Nanobody recognition of an Aeromonas head decoration protein

The target was a head decoration protein from Aeromonas, possibly a single domain of it. Its sequence: MKLGTQQKTRTDVMQYCIDGQFAVKTIELPSALTADLKAGDCIDPATGALLTGTATEVAVVADLTLKGSKTVIVFNKHVILFKNSLTAASGAGVTKAIELIEADPFIQFSK

The binder was a nanobody of 113 residues, which started as: DVQLQASGGGSVQAGGSLRLSCVASQNLDNFYYWGWYRQVPGSQRERVALIAKGVAEYAGSVEGRFTISRDNAKNSIYLQMNNLKPEDSAVYYCRADDPGPYWGQGTQVTVSS

Structure prediction before any mutation:
């Protein structure tokens, strides 16, 4: 068990997945990560950058992904997430992530 | 207490059409997700179509050929399958979820060349 500041696991972010073991997917990035990403981080799937308030797409990181990686494990659609587990580049990034997720009927937040 | 009865399967020549039906014992609005899945013996069930809040989503292999729909008045979910191919042969199951999962017993679709 890891103990430390702010380290979330997949189950701290996801409440339920309707397809069971297919809750996550791997995305490939054009450039290697310059910093670690953790479960609950909201990123731009095209770049791996933490989400800002001007974003148009979002992916939510499912597992710790180390600096230098060109792949990231993110949640698929068809999941129910805990809204309060999300982090981004800023509060505006979190607000945008929530807005983008709520617009997609195939990904939901817990009640 | 939640019962789903799937029907409409059968044998058809490649290029043909079938319409699957799933009759629910409860109001369709009691569930967030409705879907159709299929399974070939020895493989995992695969998602074919899913509908939530009036928006449909399809597996890439059936997109453009299959259509999921619902009729609240009949407590029924449908899968219209057009331009069927031998690889579409499987047992088809309807599903309700959130709350769930609840599964129908399945209906066999066989497509011959």

The site spanned strands and loops, mixing the target's nonpolar Ile18, Pro105 and Phe106 with Tyr16, Asp19, Lys77, His78 and Gln108. The binder's CDR1 and CDR2 lay against the stretch from Pro105 to Gln108, while CDR3 and framework residues met Tyr16 to Asp19. Numbering is sequential along each chain, without an antibody scheme. Every structure and outcome here was predicted, and no binding measurement contributed. Each round altered the parent, the best design up to that point.

The first round made the CDR3 swap Pro99Tyr, and the design ranked higher. The proline had made no steady contact. Tyrosine lay against the target's Gln15, Tyr16 and Ile80 and hydrogen bonded to Gln15, so a large ring with a polar tip probably suited this mixed surface. The binder's Gly100 gained a backbone hydrogen bond to Tyr16, while its Asp98 lost one to Gln108. This became the parent.

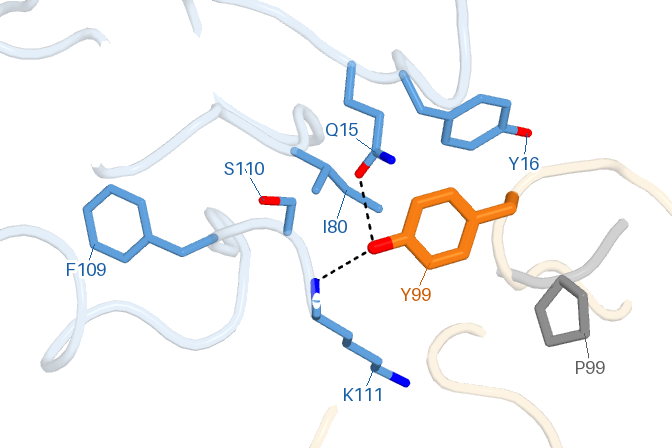
Pro99Tyr near the target's Gln15, Tyr16 and Ile80, with the old binder overlaid on the new pose, the old side chain gray, the new one orange and target residues blue. These views use one predicted model apiece and draw its polar contacts as dashes; some don't hold up in repeat predictions, and the text doesn't count them.

Round two combined Ala52Val, Asp98Tyr and Pro101Asn, and the predicted effect was strongly negative. In the parent, Ala52 of CDR2 had rested on the target's Phe106, while the CDR3 residues Asp98 and Pro101 only grazed Lys111 and Tyr16. The variant could not be placed reliably, and no single swap could be blamed.

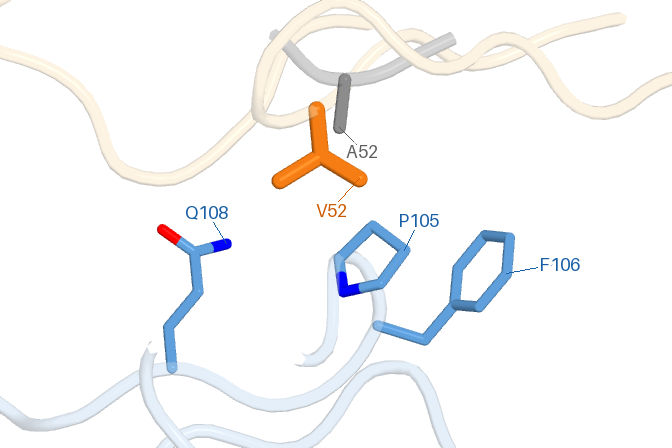
Ala52Val beside the target's Pro105, Phe106 and Gln108.

Round three paired Ala52Val with Gly100Asn and underperformed in silico. Valine left the target's Phe106 and only brushed Pro105 and Gln108, and asparagine lacked glycine's backbone hydrogen bond to Tyr16. The binder's Leu50 also came away from Ile18. These losses may together have explained the decline.

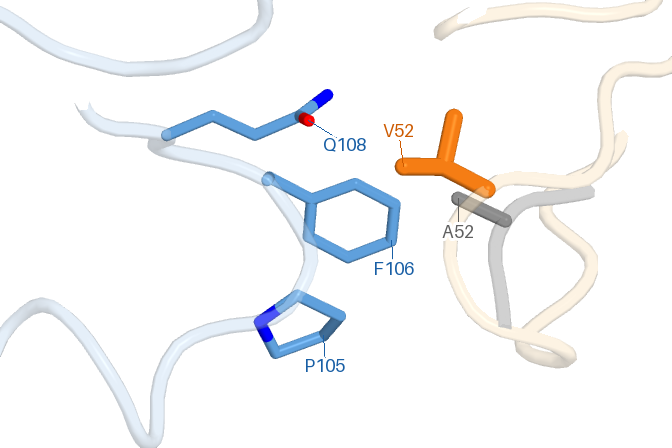
Ala52Val with the target's Pro105, Phe106 and Gln108.

Phe31Asn, made alone in CDR1 in round four, left the design far less likely to bind, by the model. The phenylalanine had no lasting contact with the target, and the variant had no dependable binding geometry. Contacts did not explain this result, though the ring may have supported the loop's shape in this parent.

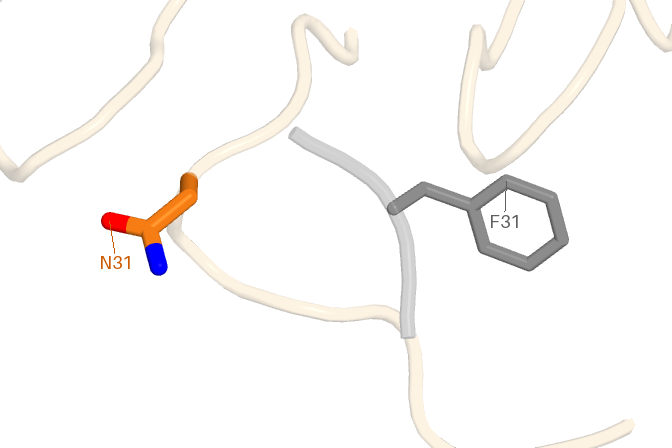
Phe31Asn overlaid on the parent's pose, with no target residue near enough to draw.

In round five, Tyr32Thr and Asp97Gln ranked far lower. The binder's Tyr32 had covered the target's Pro105 and Gln108 and hydrogen bonded to the Pro105 backbone. Its Asp97 had lain against Tyr16 and Ile18, hydrogen bonding to Tyr16. Altering contacts in both CDR1 and CDR3 may have been too much, and the model found no convincing placement.

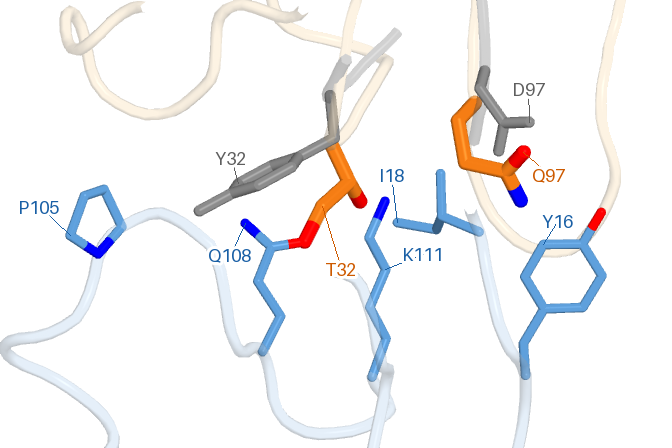
Tyr32Thr and Asp97Gln among the target's Tyr16, Ile18, Pro105 and Gln108.

Round six brought Ala52Val, Val55His and Asp97Ser, a variant expected to be a weaker binder. Both CDR2 positions lost the target's Phe106, with valine now on Gln108 and histidine keeping only Pro105. Serine, shorter and uncharged, scarcely reached Tyr16 and Ile18. The binder's Arg95 gained a hydrogen bond to Tyr16, but Tyr99 lost its hold on that residue and its bond to Gln15. Both sides of the interface appeared to loosen.

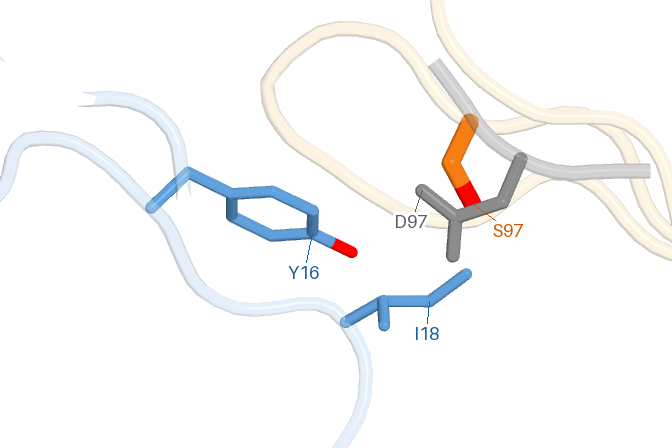
Asp97Ser beside the target's Tyr16 and Ile18.

Asp98Leu, in round seven, left the ranking about level. A glancing contact with the target's Lys111 gave way to equally faint ones with Tyr16 and Ile80. The binder's Tyr33 gained packing on Gln108, while Tyr99 lost its Gln15 bond and Tyr16 packing. The acid at position 98 seemed dispensable, but leucine offered no net gain, and the parent stayed.

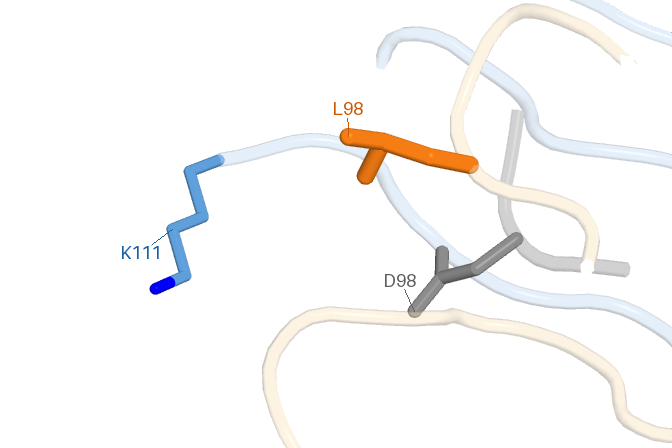
Asp98Leu near the target's Lys111.

For round eight's Tyr32Lys, Leu50Thr and Asp98Leu, the predicted effect was sharply negative. The swaps removed the ring on the target's Pro105 and shortened the CDR2 side chain that had covered Ile18 and His78. No trustworthy complex emerged. Since Asp98Leu alone had been neutral, suspicion fell on the other two, without separating them.

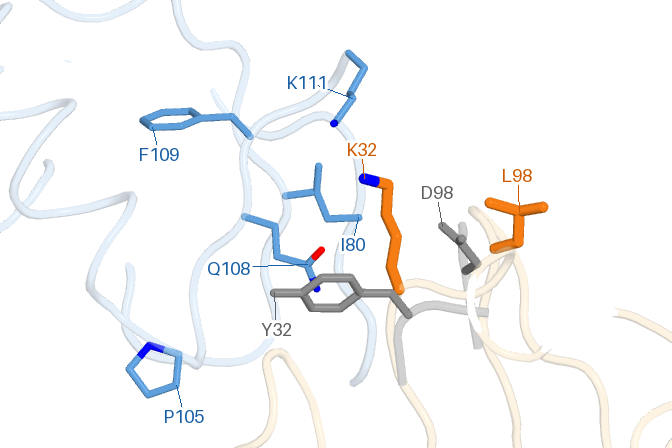
Tyr32Lys and Asp98Leu near the target's Ile80, Pro105, Gln108 and Lys111.

Round nine joined Phe31Asn, Ala52Val and Asp98Tyr, and it outperformed the parent in silico. Asn31 settled against the target's Gln108 and hydrogen bonded to it through its own backbone. Val52 kept the Phe106 contact, and Tyr98 reached Ile80 and Lys111, whose nonpolar carbons can support a ring. The binder's Tyr33 also engaged Gln108, and its Arg47 met Phe22 but lost a salt bridge to Asp19. All three swaps had appeared in lower-ranked designs, so their value evidently depended on the combination. They were carried forward together.

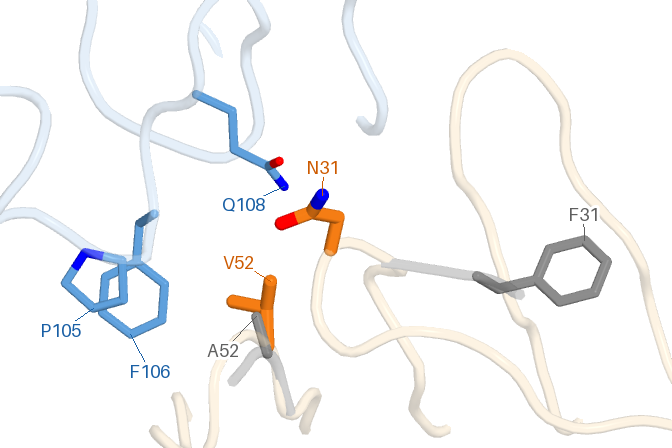
Phe31Asn and Ala52Val with the target's Pro105, Phe106 and Gln108.

With Glu57Leu and Tyr98Gly, round ten was expected to bind much more weakly. Glu57 of CDR2 had formed a salt bridge with the target's Lys77 and a hydrogen bond with His78, neither possible for a leucine side chain. Glycine removed the ring on Ile80 and Lys111. Either loss could have mattered, and the variant's placement was uncertain.

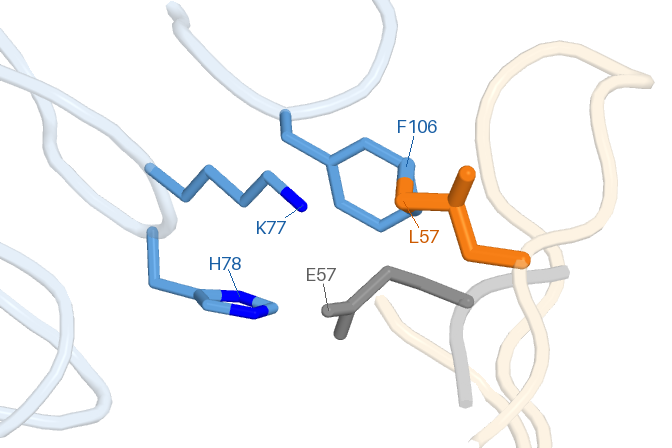
Glu57Leu beside the target's Lys77, His78 and Phe106.

Round eleven, with Val52Tyr, Asp97Leu and Tyr99Phe, ranked far lower. It put a bulky ring where valine had met the target's Phe106, and removed the polar groups available to bond with Tyr16 and Gln15. Crowding and lost hydrogen bonds were both plausible causes, but there was no reliable structure to decide between them.

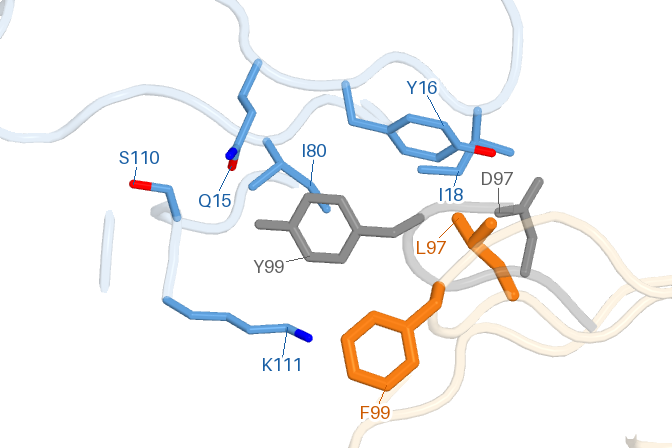
Asp97Leu and Tyr99Phe overlaid on the parent's pose, near the target's Gln15, Tyr16, Ile18 and Ile80.

Round twelve made Gly100Asn and Pro101Asn in CDR3, and the design was more likely to bind, by the model. Both asparagines merely skimmed the target's Tyr16, glycine's backbone hydrogen bond was gone, and the binder's Arg47 now sat near the like-charged Lys77. The contacts did not account for the gain, although replacing glycine and proline could have changed the loop's preferred shape. This became the parent.

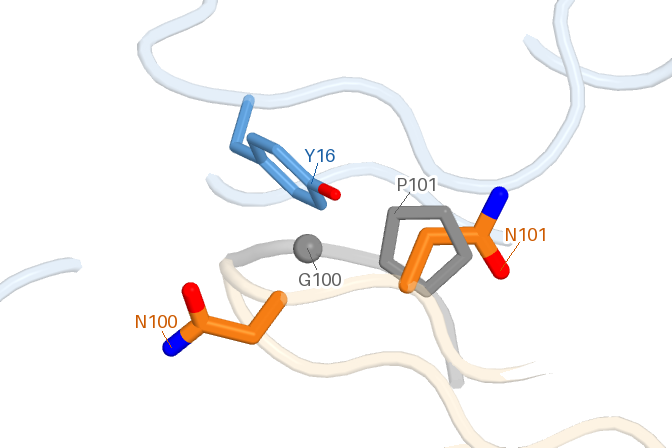
Gly100Asn and Pro101Asn beside the target's Tyr16.

The predicted effect of Lys53Asn, Tyr99His and Asn100Ile, in round thirteen, was negative. The long lysine in CDR2 had lain along the target's Pro105 and Gln108, which asparagine hardly reached. Histidine kept tyrosine's packing partners but not its hydrogen bond to Gln15, and position 100 stayed peripheral. The shorter side chains at 53 and 99 were the likelier causes.

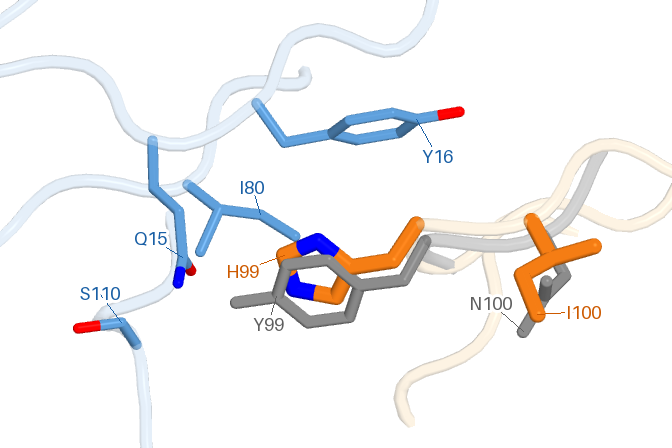
Tyr99His and Asn100Ile near the target's Gln15, Tyr16 and Ile80.

Ala56Ile, in CDR2, underperformed in silico in round fourteen. Both residues made only marginal contact with the target's Phe106, so the added bulk bought no packing. The binder's Asn31 stopped packing against Gln108, hinting at a small shift in the complex.

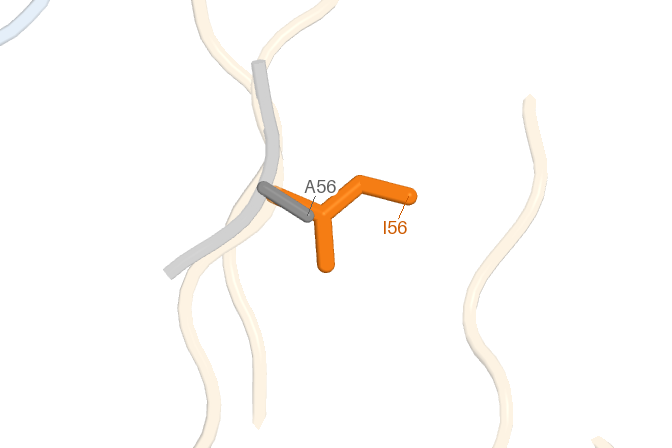
Ala56Ile, with no target residue close enough to be shown.

In round fifteen, Tyr99Arg ranked lower. Arginine retained the hydrogen bond to the target's Gln15 and the packing on Gln15, Tyr16 and Ile80, and the binder's Tyr98 even gained Gln108. The contacts therefore gave no explanation. A rigid, neutral ring may simply have suited this patch better than a flexible, charged chain.

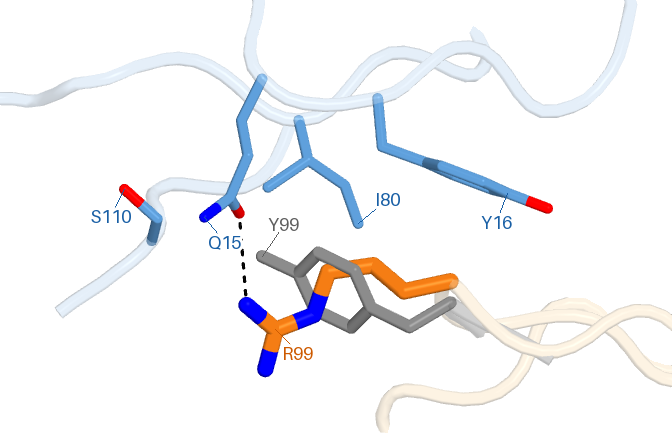
Tyr99Arg against the target's Gln15, Tyr16 and Ile80.

Round sixteen combined Arg95Met with Tyr99Leu and was expected to be a much weaker binder. Arg95 of CDR3 had formed a salt bridge with the target's Asp19 and a hydrogen bond with the Ile18 backbone, whereas methionine made no steady contact. Leucine kept the packing at 99 without the Gln15 bond. The binder's Tyr37 also lost its hydrogen bond to Asp19, probably leaving that acid poorly partnered. New contacts from the binder's Asp29 to Lys111, and from Tyr98 to Gln108 and Phe109, did not compensate.

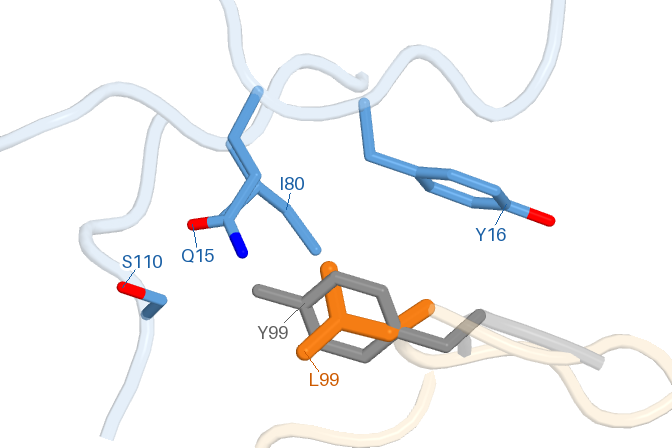
Tyr99Leu against the target's Gln15, Tyr16 and Ile80.

The best design came from round twelve and carried Phe31Asn, Ala52Val, Asp98Tyr, Pro99Tyr, Gly100Asn and Pro101Asn. It ranked far higher than the start, with a confidently predicted interface. Its sequence: DVQLQASGGGSVQAGGSLRLSCVASQNLDNNYYWGWYRQVPGSQRERVALIVKGVAEYAGSVEGRFTISRDNAKNSIYLQMNNLKPEDSAVYYCRADYYNNYWGQGTQVTVSS

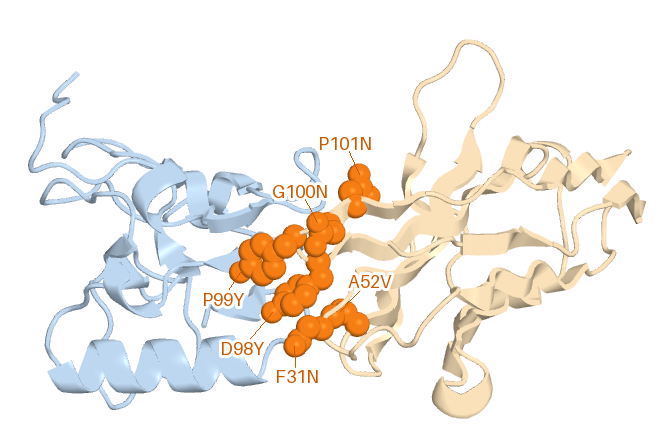
The final complex, with the target pale blue, the binder pale orange and side chains that differ from the start as orange spheres.

Overall, the predictions favored tyrosine at binder position 99, covering the target's Tyr16 and Ile80 and bonding to Gln15, the only gain traced to a single swap. They favored keeping the polar pairings of binder with target: Arg95 and Tyr37 with Asp19, Asp97 with Tyr16, and Glu57 with Lys77 and His78. Compact nonpolar residues at binder positions 52 and 55 suited the target's Phe106, with the long Lys53 alongside on Pro105. The binder's Tyr33, never swapped, spanned Ile18, His78, Phe106 and Gln108, and its Tyr98 covered Ile80.

The predictions discouraged stripping those polar groups, replacing the binder's Tyr32 or Leu50, and adding bulk at 55 or 56 or a ring at 52, though most of this evidence came from combined swaps. Asn31, Val52 and Tyr98 were favored as a set, and Asn100 and Asn101 as a pair, so none should be assumed to help alone.